# Substitutions in a minibinder against a urea amidolyase related protein

Target sequence: MSKLKVIQPGMLSLIQDVGRFGVAQLGLSQGGPIDLHAYCWANHLLANSMHCPVLEITLGQASFTAQEDTMVALTGANMMATLDGVAHKNWCSFQIKKGQTLKLGFAQTGLRAYLAIAGGFAAQKIFGSSATVMRNKLGGLAKDDDSLARGNKIAAGQLLTAASINQHRTVCRSVPKHFIPDYADTIEIGVLPSYQVERFPQLQRDRFFQSSFAVSPQSDRMGVRLTGAAIKCDTAGIISEGIALGAIQIPPDGQPIILLNDRQTLGGYPKIGCVSRLDLPKIAQARAGSVIRFYDADIEEKSSQWCEFLGFFNM

Starting binder sequence: SEKDRYEDREIKRRIRNIFKLEESNGATKKEMLLHSEILFDANKEDFSEFSRKEKEYKNLFLRELRKR

This is the structural model for those sequences.
Amino acid sequence: MSKLKVIQPGMLSLIQDVGRFGVAQLGLSQGGPIDLHAYCWANHLLANSMHCPVLEITLGQASFTAQEDTMVALTGANMMATLDGVAHKNWCSFQIKKGQTLKLGFAQTGLRAYLAIAGGFAAQKIFGSSATVMRNKLGGLAKDDDSLARGNKIAAGQLLTAASINQHRTVCRSVPKHFIPDYADTIEIGVLPSYQVERFPQLQRDRFFQSSFAVSPQSDRMGVRLTGAAIKCDTAGIISEGIALGAIQIPPDGQPIILLNDRQTLGGYPKIGCVSRLDLPKIAQARAGSVIRFYDADIEEKSSQWCEFLGFFNM
Amino acid sequence: SEKDRYEDREIKRRIRNIFKLEESNGATKKEMLLHSEILFDANKEDFSEFSRKEKEYKNLFLRELRKR
Repeated sequence: MSKLKVIQPGMLSLIQDVGRFGVAQLGLSQGGPIDLHAYCWANHLLANSMHCPVLEITLGQASFTAQEDTMVALTGANMMATLDGVAHKNWCSFQIKKGQTLKLGFAQTGLRAYLAIAGGFAAQKIFGSSATVMRNKLGGLAKDDDSLARGNKIAAGQLLTAASINQHRTVCRSVPKHFIPDYADTIEIGVLPSYQVERFPQLQRDRFFQSSFAVSPQSDRMGVRLTGAAIKCDTAGIISEGIALGAIQIPPDGQPIILLNDRQTLGGYPKIGCVSRLDLPKIAQARAGSVIRFYDADIEEKSSQWCEFLGFFNM
Repeated sequence: SEKDRYEDREIKRRIRNIFKLEESNGATKKEMLLHSEILFDANKEDFSEFSRKEKEYKNLFLRELRKR
């Protein structure tokens, strides 16, 4: 049953669930939300399963008209949401009544917003997930006369349906303030060691942790490209191994790349470390020009925080 | 050649992993056939390097699918 009609699709709006795991050996990227924290809260606010597909809306300029009364949640970047022209707060669930239009402008802070509906968006599962991976031509919504979802972004005029009837969520909820991130222009990122770290001389590792890096406008769902002090690796050549989410690659020009959900899954440049899982949401919300500083993270502390996150969201 | 033997092992490994994944997800035989279009397209660059093996990969996949 249609819940929302897409009026403006936004700059880049993608159906995402948690992603496809165990697919790297098939040549497929995992997909899923770049900001797992905002994604999980969007579903949590509606009592949805953490597997329910949501819309990941990058940069904004999206609008949706309710086809019937619809409970939604909006988290992530502040896109100056309005409901029929009246300003509406972020990080909460609320009802859109039939005929009302939710409009997102350009992101004021952050980069990606997450829009969930009660029961989750209906989207075809392919290889166990509905996640849209445009580079694999996989996931999202199928076009009208196509039996497969082929990695299409959301388009104007599309009707978005609920996967299931959410049986009892008419109560509006807000995320407690202390869980709402401050999407700062200077971002501290915890780095866990990779086993390849010994390929970098100590002087280069010191430079990495002592430098500030700027987020490049050339960033996307495959990776965040950074500019700053060039970092050098002792060994040339490609390392033919699996690439972890959040791996920090150092290409020949020395400009780090943080690999994200749509990254290629094998090979690549030497890795100086890996972004800790709960710092990836900070990367997901970093705009071009944001300043990144890395620190050597305590693995026990980051692991404990990750376990608490998983426990809280029942993941 | 060693490259040829490596490519053969990779092709077989991919096919086994595809069926393991699809079966664990409860995909039907019809769904697996449809999904294969995405796999073949997504791996197209790999197949350009495996060009003499692309037909073999598709044929082996279809043979394994028929067993289902």

The site on the target, a urea amidolyase related protein or one domain of it, consisted mostly of loops. Helix 1 of the 68-residue binder lay against target Leu26, Phe127 and Gly128. Helix 2 covered a hydrophobic surface formed by target Leu28, Ile126, Phe127, Leu138 and Leu148, and made a salt bridge to target Arg150.

All structures and binding outcomes were computed, and none has experimental support.

## Leu21 to Phe and Glu22 to Leu

Changing binder Leu21 to Phe and Glu22 to Leu gave a large predicted loss against the starting design. Both original helix 1 residues touched target Phe127, whereas the candidate could not be placed reliably. A more hydrophobic pair evidently did not suit this aromatic ring, although either substitution could have been responsible.

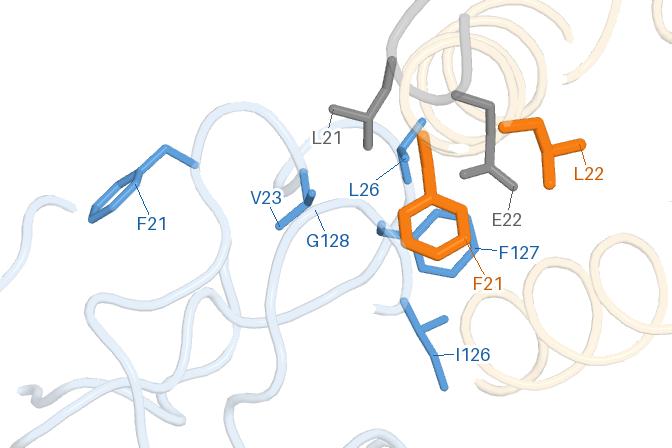
Leu21 to Phe and Glu22 to Leu overlaid on the earlier pose, with old side chains gray, new ones orange and target residues, including Leu26 and Phe127, blue. These views use one predicted model apiece and draw its polar contacts as dashes; the description keeps to bonds found in a majority of the models.

## Arg13 to Gln and Asn25 to Met

A candidate with Arg13 to Gln and Asn25 to Met underperformed the starting design in silico. Binder Arg13 had grazed target Gln25, and binder Asn25 had rested against target Gly128. The new binding mode was uncertain, and the two effects could not be separated.

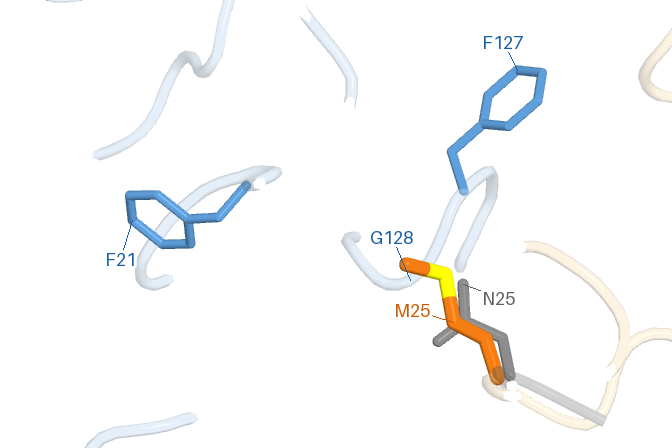
Asn25 to Met near target Phe21, Phe127 and Gly128.

## Asn25 to Lys

Asn25 to Lys produced a large predicted gain, and this candidate became the running best. Like Asn, Lys lay against target Gly128. Elsewhere, binder Arg14, Ile18 and Ile38 gained contacts with target Leu26, Phe127 and Leu28, respectively. Binder Leu39 left target Phe127, and binder Asn43 lost its hydrogen bond to the target Leu26 backbone. The longer side chain may have helped both helices settle differently on the hydrophobic surface.

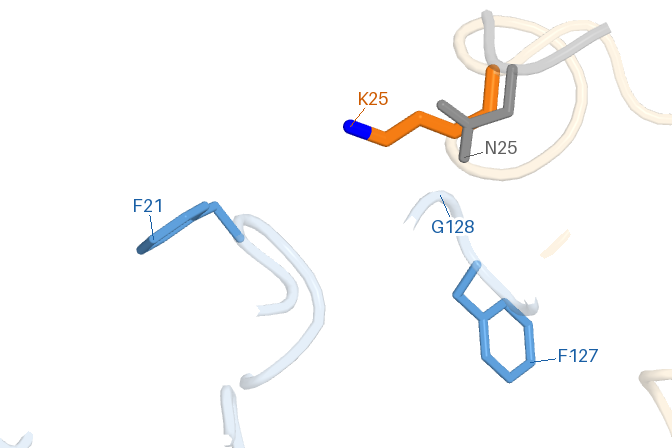
Asn25 to Lys near target Phe21, Phe127 and Gly128.

## Arg13 to Glu and Arg14 to Leu

The predicted effect of Arg13 to Glu with Arg14 to Leu was strongly negative. Binder Arg13 had no stable partner in the running best, but Arg14 touched target Leu26. No dependable complex emerged, perhaps because that contact was disturbed or because helix 1 became considerably less positive.

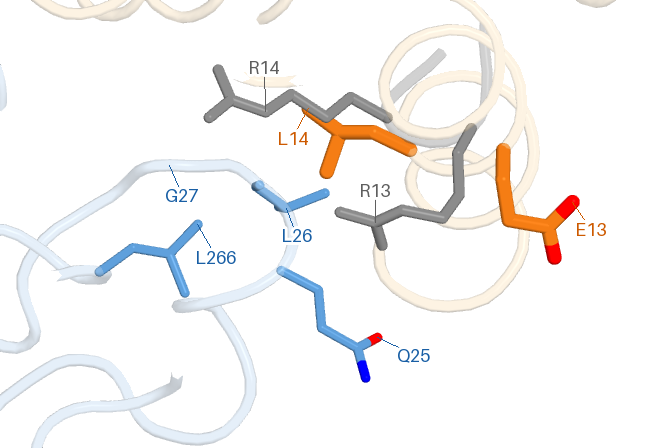
Arg13 to Glu and Arg14 to Leu with target Gln25, Leu26, Gly27 and Leu266.

## Arg13 to Met and Ala42 to Pro

With Arg13 to Met and Ala42 to Pro, the binder was predicted to bind much more weakly. Ala42 had sat at the fringe of target Leu26, Gly27 and Leu28, and the candidate's position was unresolved. Proline cannot donate a backbone hydrogen bond and may have distorted helix 2.

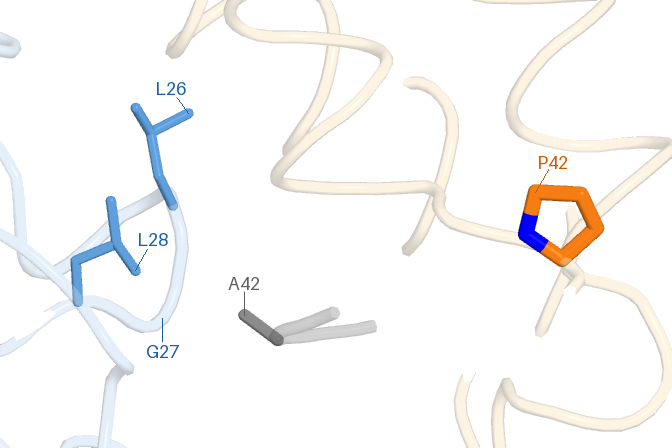
Ala42 to Pro overlaid on the earlier pose beside target Leu26, Gly27 and Leu28.

## Glu22 to Asn

Glu22 to Asn alone caused a large predicted loss. Binder Glu22 had leaned against target Phe127, and without it the binder had no well-defined placement. Asn is shorter by one methylene and uncharged, so either reach or charge may have mattered.

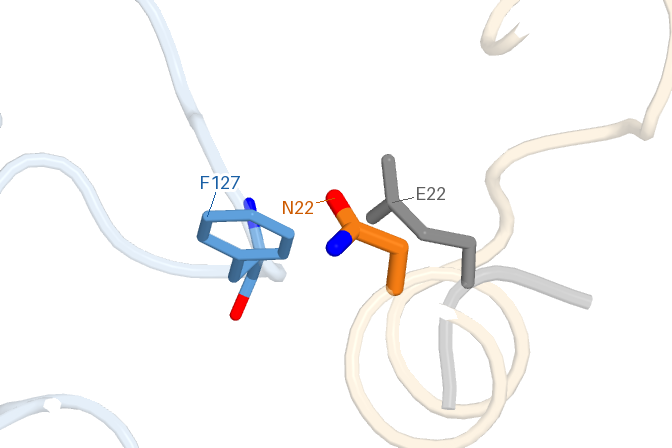
Glu22 to Asn overlaid on the earlier pose beside target Phe127.

## Leu34 to Tyr and Leu39 to Met

The candidate combining Leu34 to Tyr and Leu39 to Met fell far behind the running best in silico. On helix 2, Leu34 had met target Ser147 and Leu148, while Leu39 had met target Leu26. The bulkier Tyr or the more flexible Met may have fitted poorly, but the modelled complex was too uncertain to show this.

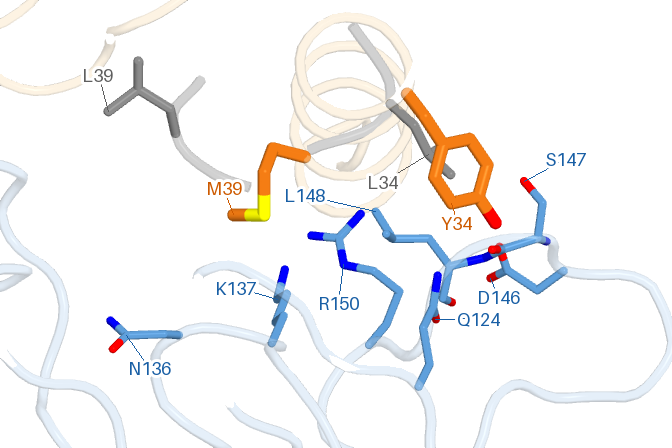
Leu34 to Tyr and Leu39 to Met overlaid on the earlier pose, with target residues including Ser147, Leu148 and Arg150.

## Asp41 to Glu

Asp41 to Glu had a negative predicted effect. Binder Asp41 formed a salt bridge with target Arg150, whereas Glu41 made no lasting contact. Since the charge was unchanged, the pairing probably depended on where the shorter side chain held its carboxylate.

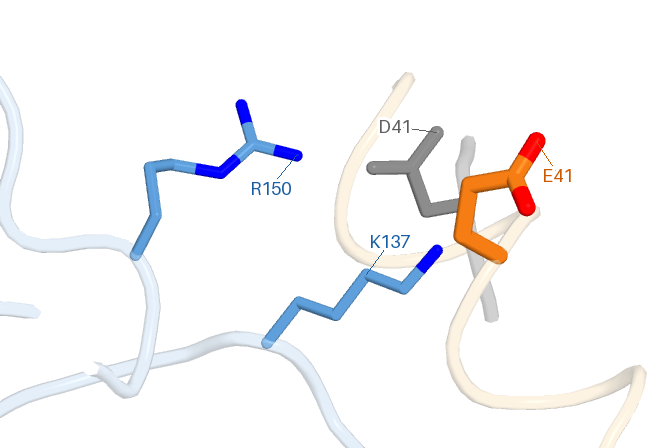
Asp41 to Glu near target Lys137 and Arg150.

## Lys25 to His

A large predicted loss followed the change of binder Lys25 to His. His still touched target Gly128, but binder Ile18 lost target Phe127 and binder Ile38 lost target Leu28, contacts that had arrived with Lys25. Binder Asn17 also switched from resting against target Gln25 to hydrogen bonding with it. The shorter, stiffer side chain may have partly undone the seating adopted with Lys.

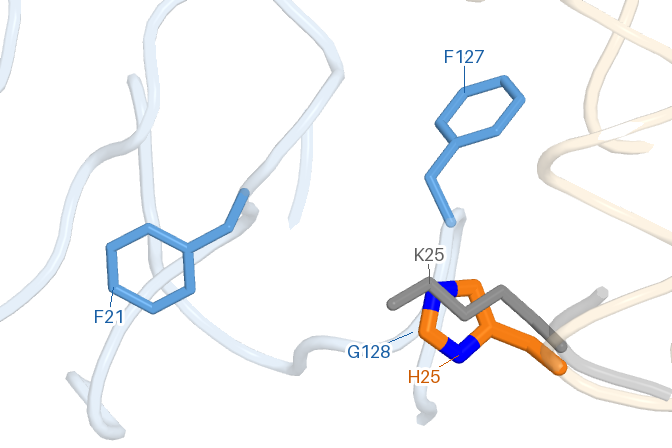
Lys25 to His near target Phe21, Phe127 and Gly128.

## Ile18 to Met

The Ile18 to Met candidate was predicted to bind far more weakly. Binder Ile18 had spanned target Leu26 and Phe127, and Met yielded no trustworthy arrangement. Both residues are hydrophobic, so the flexible Met may have lacked the shape or rigidity that this space required.

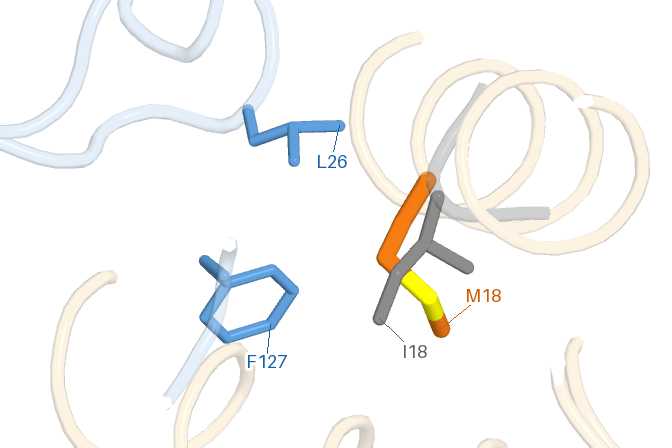
Ile18 to Met with target Leu26 and Phe127.

## Glu22 to Arg and Lys25 to Glu

Together, Glu22 to Arg and Lys25 to Glu had a strongly negative predicted effect. The original binder residues contacted target Phe127 and Gly128, respectively, and reversing both charges left the docking in doubt. Those partners are uncharged, so the contacts offered no simple electrostatic explanation.

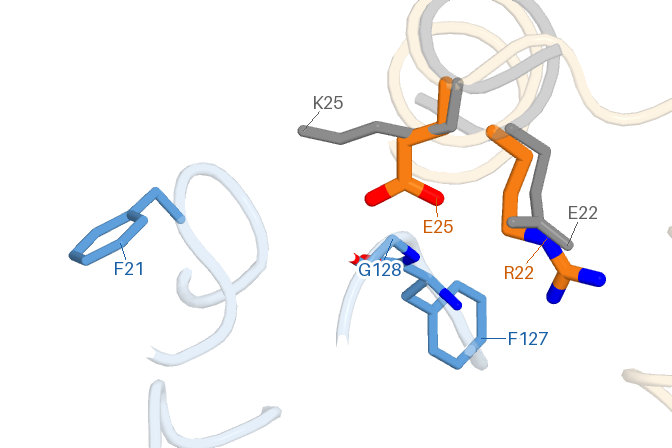
Glu22 to Arg and Lys25 to Glu overlaid on the earlier pose near target Phe21, Phe127 and Gly128.

## Arg14 to Glu

Changing Arg14 to Glu made the binder underperform by a wide margin in silico. Arg14 had lain along target Leu26, and the candidate found no convincing position. A shorter, acidic side chain was presumably a poor replacement for that contact.

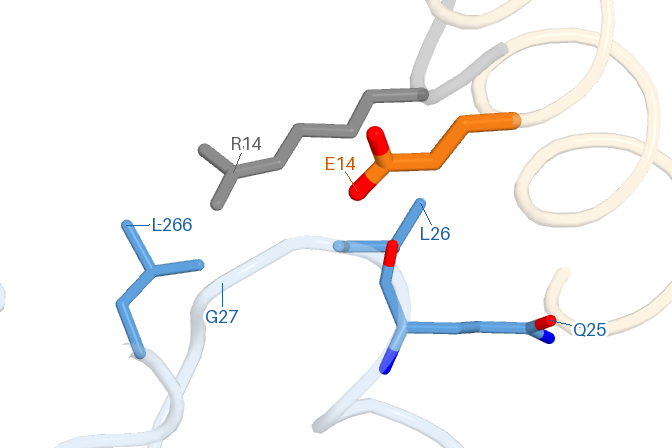
Arg14 to Glu overlaid on the earlier pose near target Gln25, Leu26, Gly27 and Leu266.

## Ser48 to Pro

Ser48 to Pro brought a predicted gain and joined Lys25 in the running best. Neither Ser nor Pro at this helix 3 position made a persistent contact with the target, so the interface did not explain the result. Proline may have stiffened the binder's own backbone in a useful conformation.

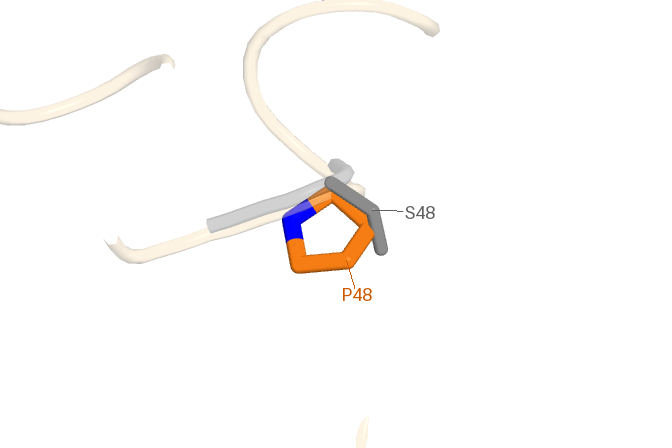
Ser48 to Pro, with no target residue close enough to be drawn.

## Ile18 to Phe and Lys25 to Leu

The candidate carrying Ile18 to Phe and Lys25 to Leu was predicted to bind more tightly, and both substitutions were carried forward. Binder Phe18 kept the contacts with target Leu26 and Phe127, while binder Leu25 retained target Gly128 and also reached Phe127. A rigid aromatic ring and a branched aliphatic side chain may have enclosed target Phe127 more fully, although neither substitution was tested alone.

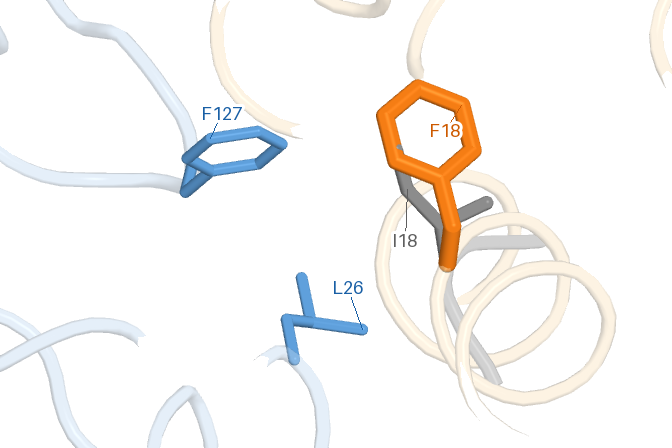
Ile18 to Phe with target Leu26 and Phe127.

## Arg13 to Met

On its own, Arg13 to Met left predicted binding essentially unchanged, and the running best was retained. Binder Arg13 only brushed target Gln25, and Met had no consistent partner. This suggested that Pro42 caused the earlier loss of the Met13 and Pro42 pair, although the background had since changed.

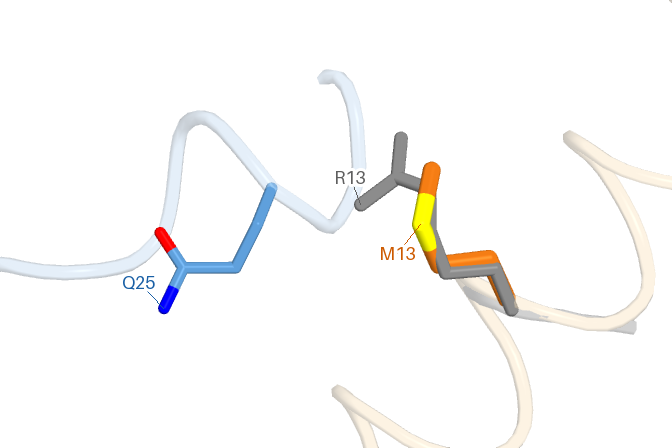
Arg13 to Met near target Gln25.

## Asn17 to Lys

Asn17 to Lys was about neutral in silico and was not adopted. Binder Asn17 touched target Gln25 and hydrogen bonded to its backbone. Lys kept the contact without the bond, which implied that the bond contributed little or that the longer side chain compensated for it.

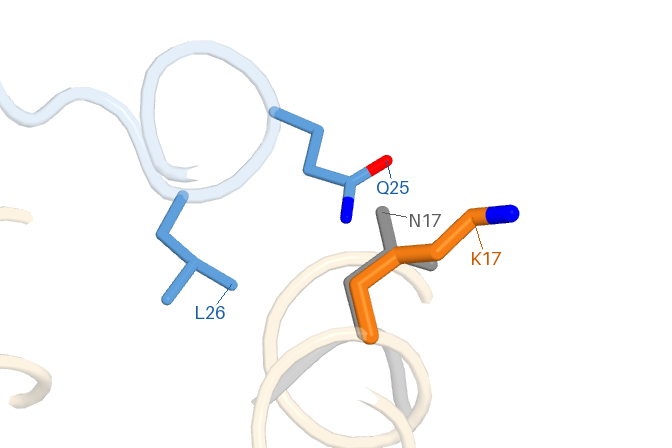
Asn17 to Lys near target Gln25 and Leu26.

## Arg14 to Ile

Arg14 to Ile resulted in a predicted loss. Ile still touched target Leu26, but its side chain could not reproduce the hydrogen bond from Arg to that residue's backbone, which now bonded to binder Asn43. Binder Asn17 lost its bond to target Gln25, and target Arg150 lost both its contact with binder Ile38 and its salt bridge with binder Asp41. Arg14 may therefore have helped to position both helices.

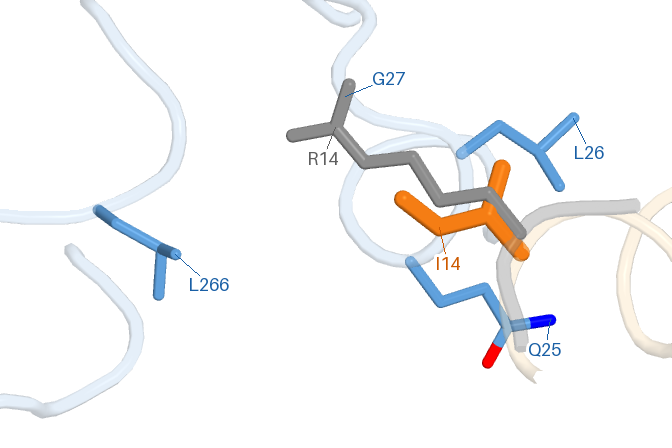
Arg14 to Ile near target Gln25, Leu26, Gly27 and Leu266.

## Final design: Ile18 to Phe, Asn25 to Leu and Ser48 to Pro

Best sequence overall: SEKDRYEDREIKRRIRNFFKLEESLGATKKEMLLHSEILFDANKEDFPEFSRKEKEYKNLFLRELRKR

This design far outperformed the starting binder in silico, and its interface was predicted with confidence.

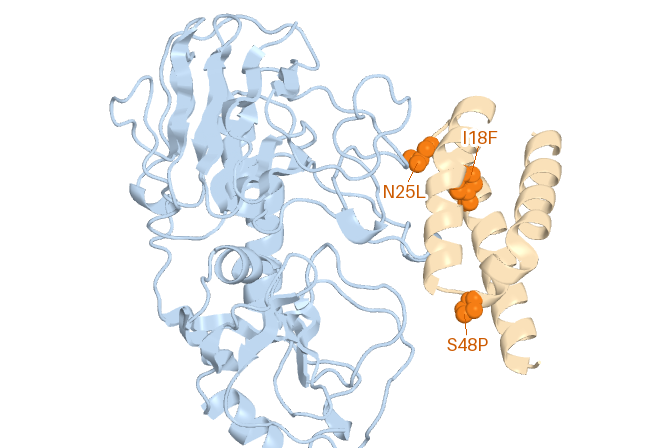
The final complex, with the target pale blue, the binder pale orange and the changed side chains Phe18, Leu25 and Pro48 as orange spheres.

## What the predictions favored

On helix 1, the predictions favored close coverage of target Leu26, Phe127 and Gly128. Binder position 18 suited a hydrophobic residue of well-defined shape, Ile or Phe, and position 25 suited Lys or Leu, with Phe18 and Leu25 the best pair tried. Binder Leu21 and Glu22 completed the surface around target Phe127. Position 14 favored Arg, which could both lie against target Leu26 and hydrogen bond to its backbone.

On helix 2, the favored design kept aliphatic Leu34 and Ile38 against the target's hydrophobic loop residues, His35 against target Ile126 and Phe127, and acidic Glu37 and Asp41 paired with target Arg150. Of these, positions 35, 37 and 38 were never varied. Binder Pro48 helped from outside the interface, while Met13 and Lys17 were tolerated.

The predictions argued against Glu or Ile at binder position 14, Met at 18, Asn at 22, His at 25, Glu at 41 and probably Pro at 42. The paired substitutions at 21 and 22, at 22 and 25, and at 34 and 39 were also disfavored, as were Gln13 with Met25 and Glu13 with Leu14. Preserving charge or hydrophobicity alone did not preserve predicted binding, because side-chain length and shape appeared to matter as well.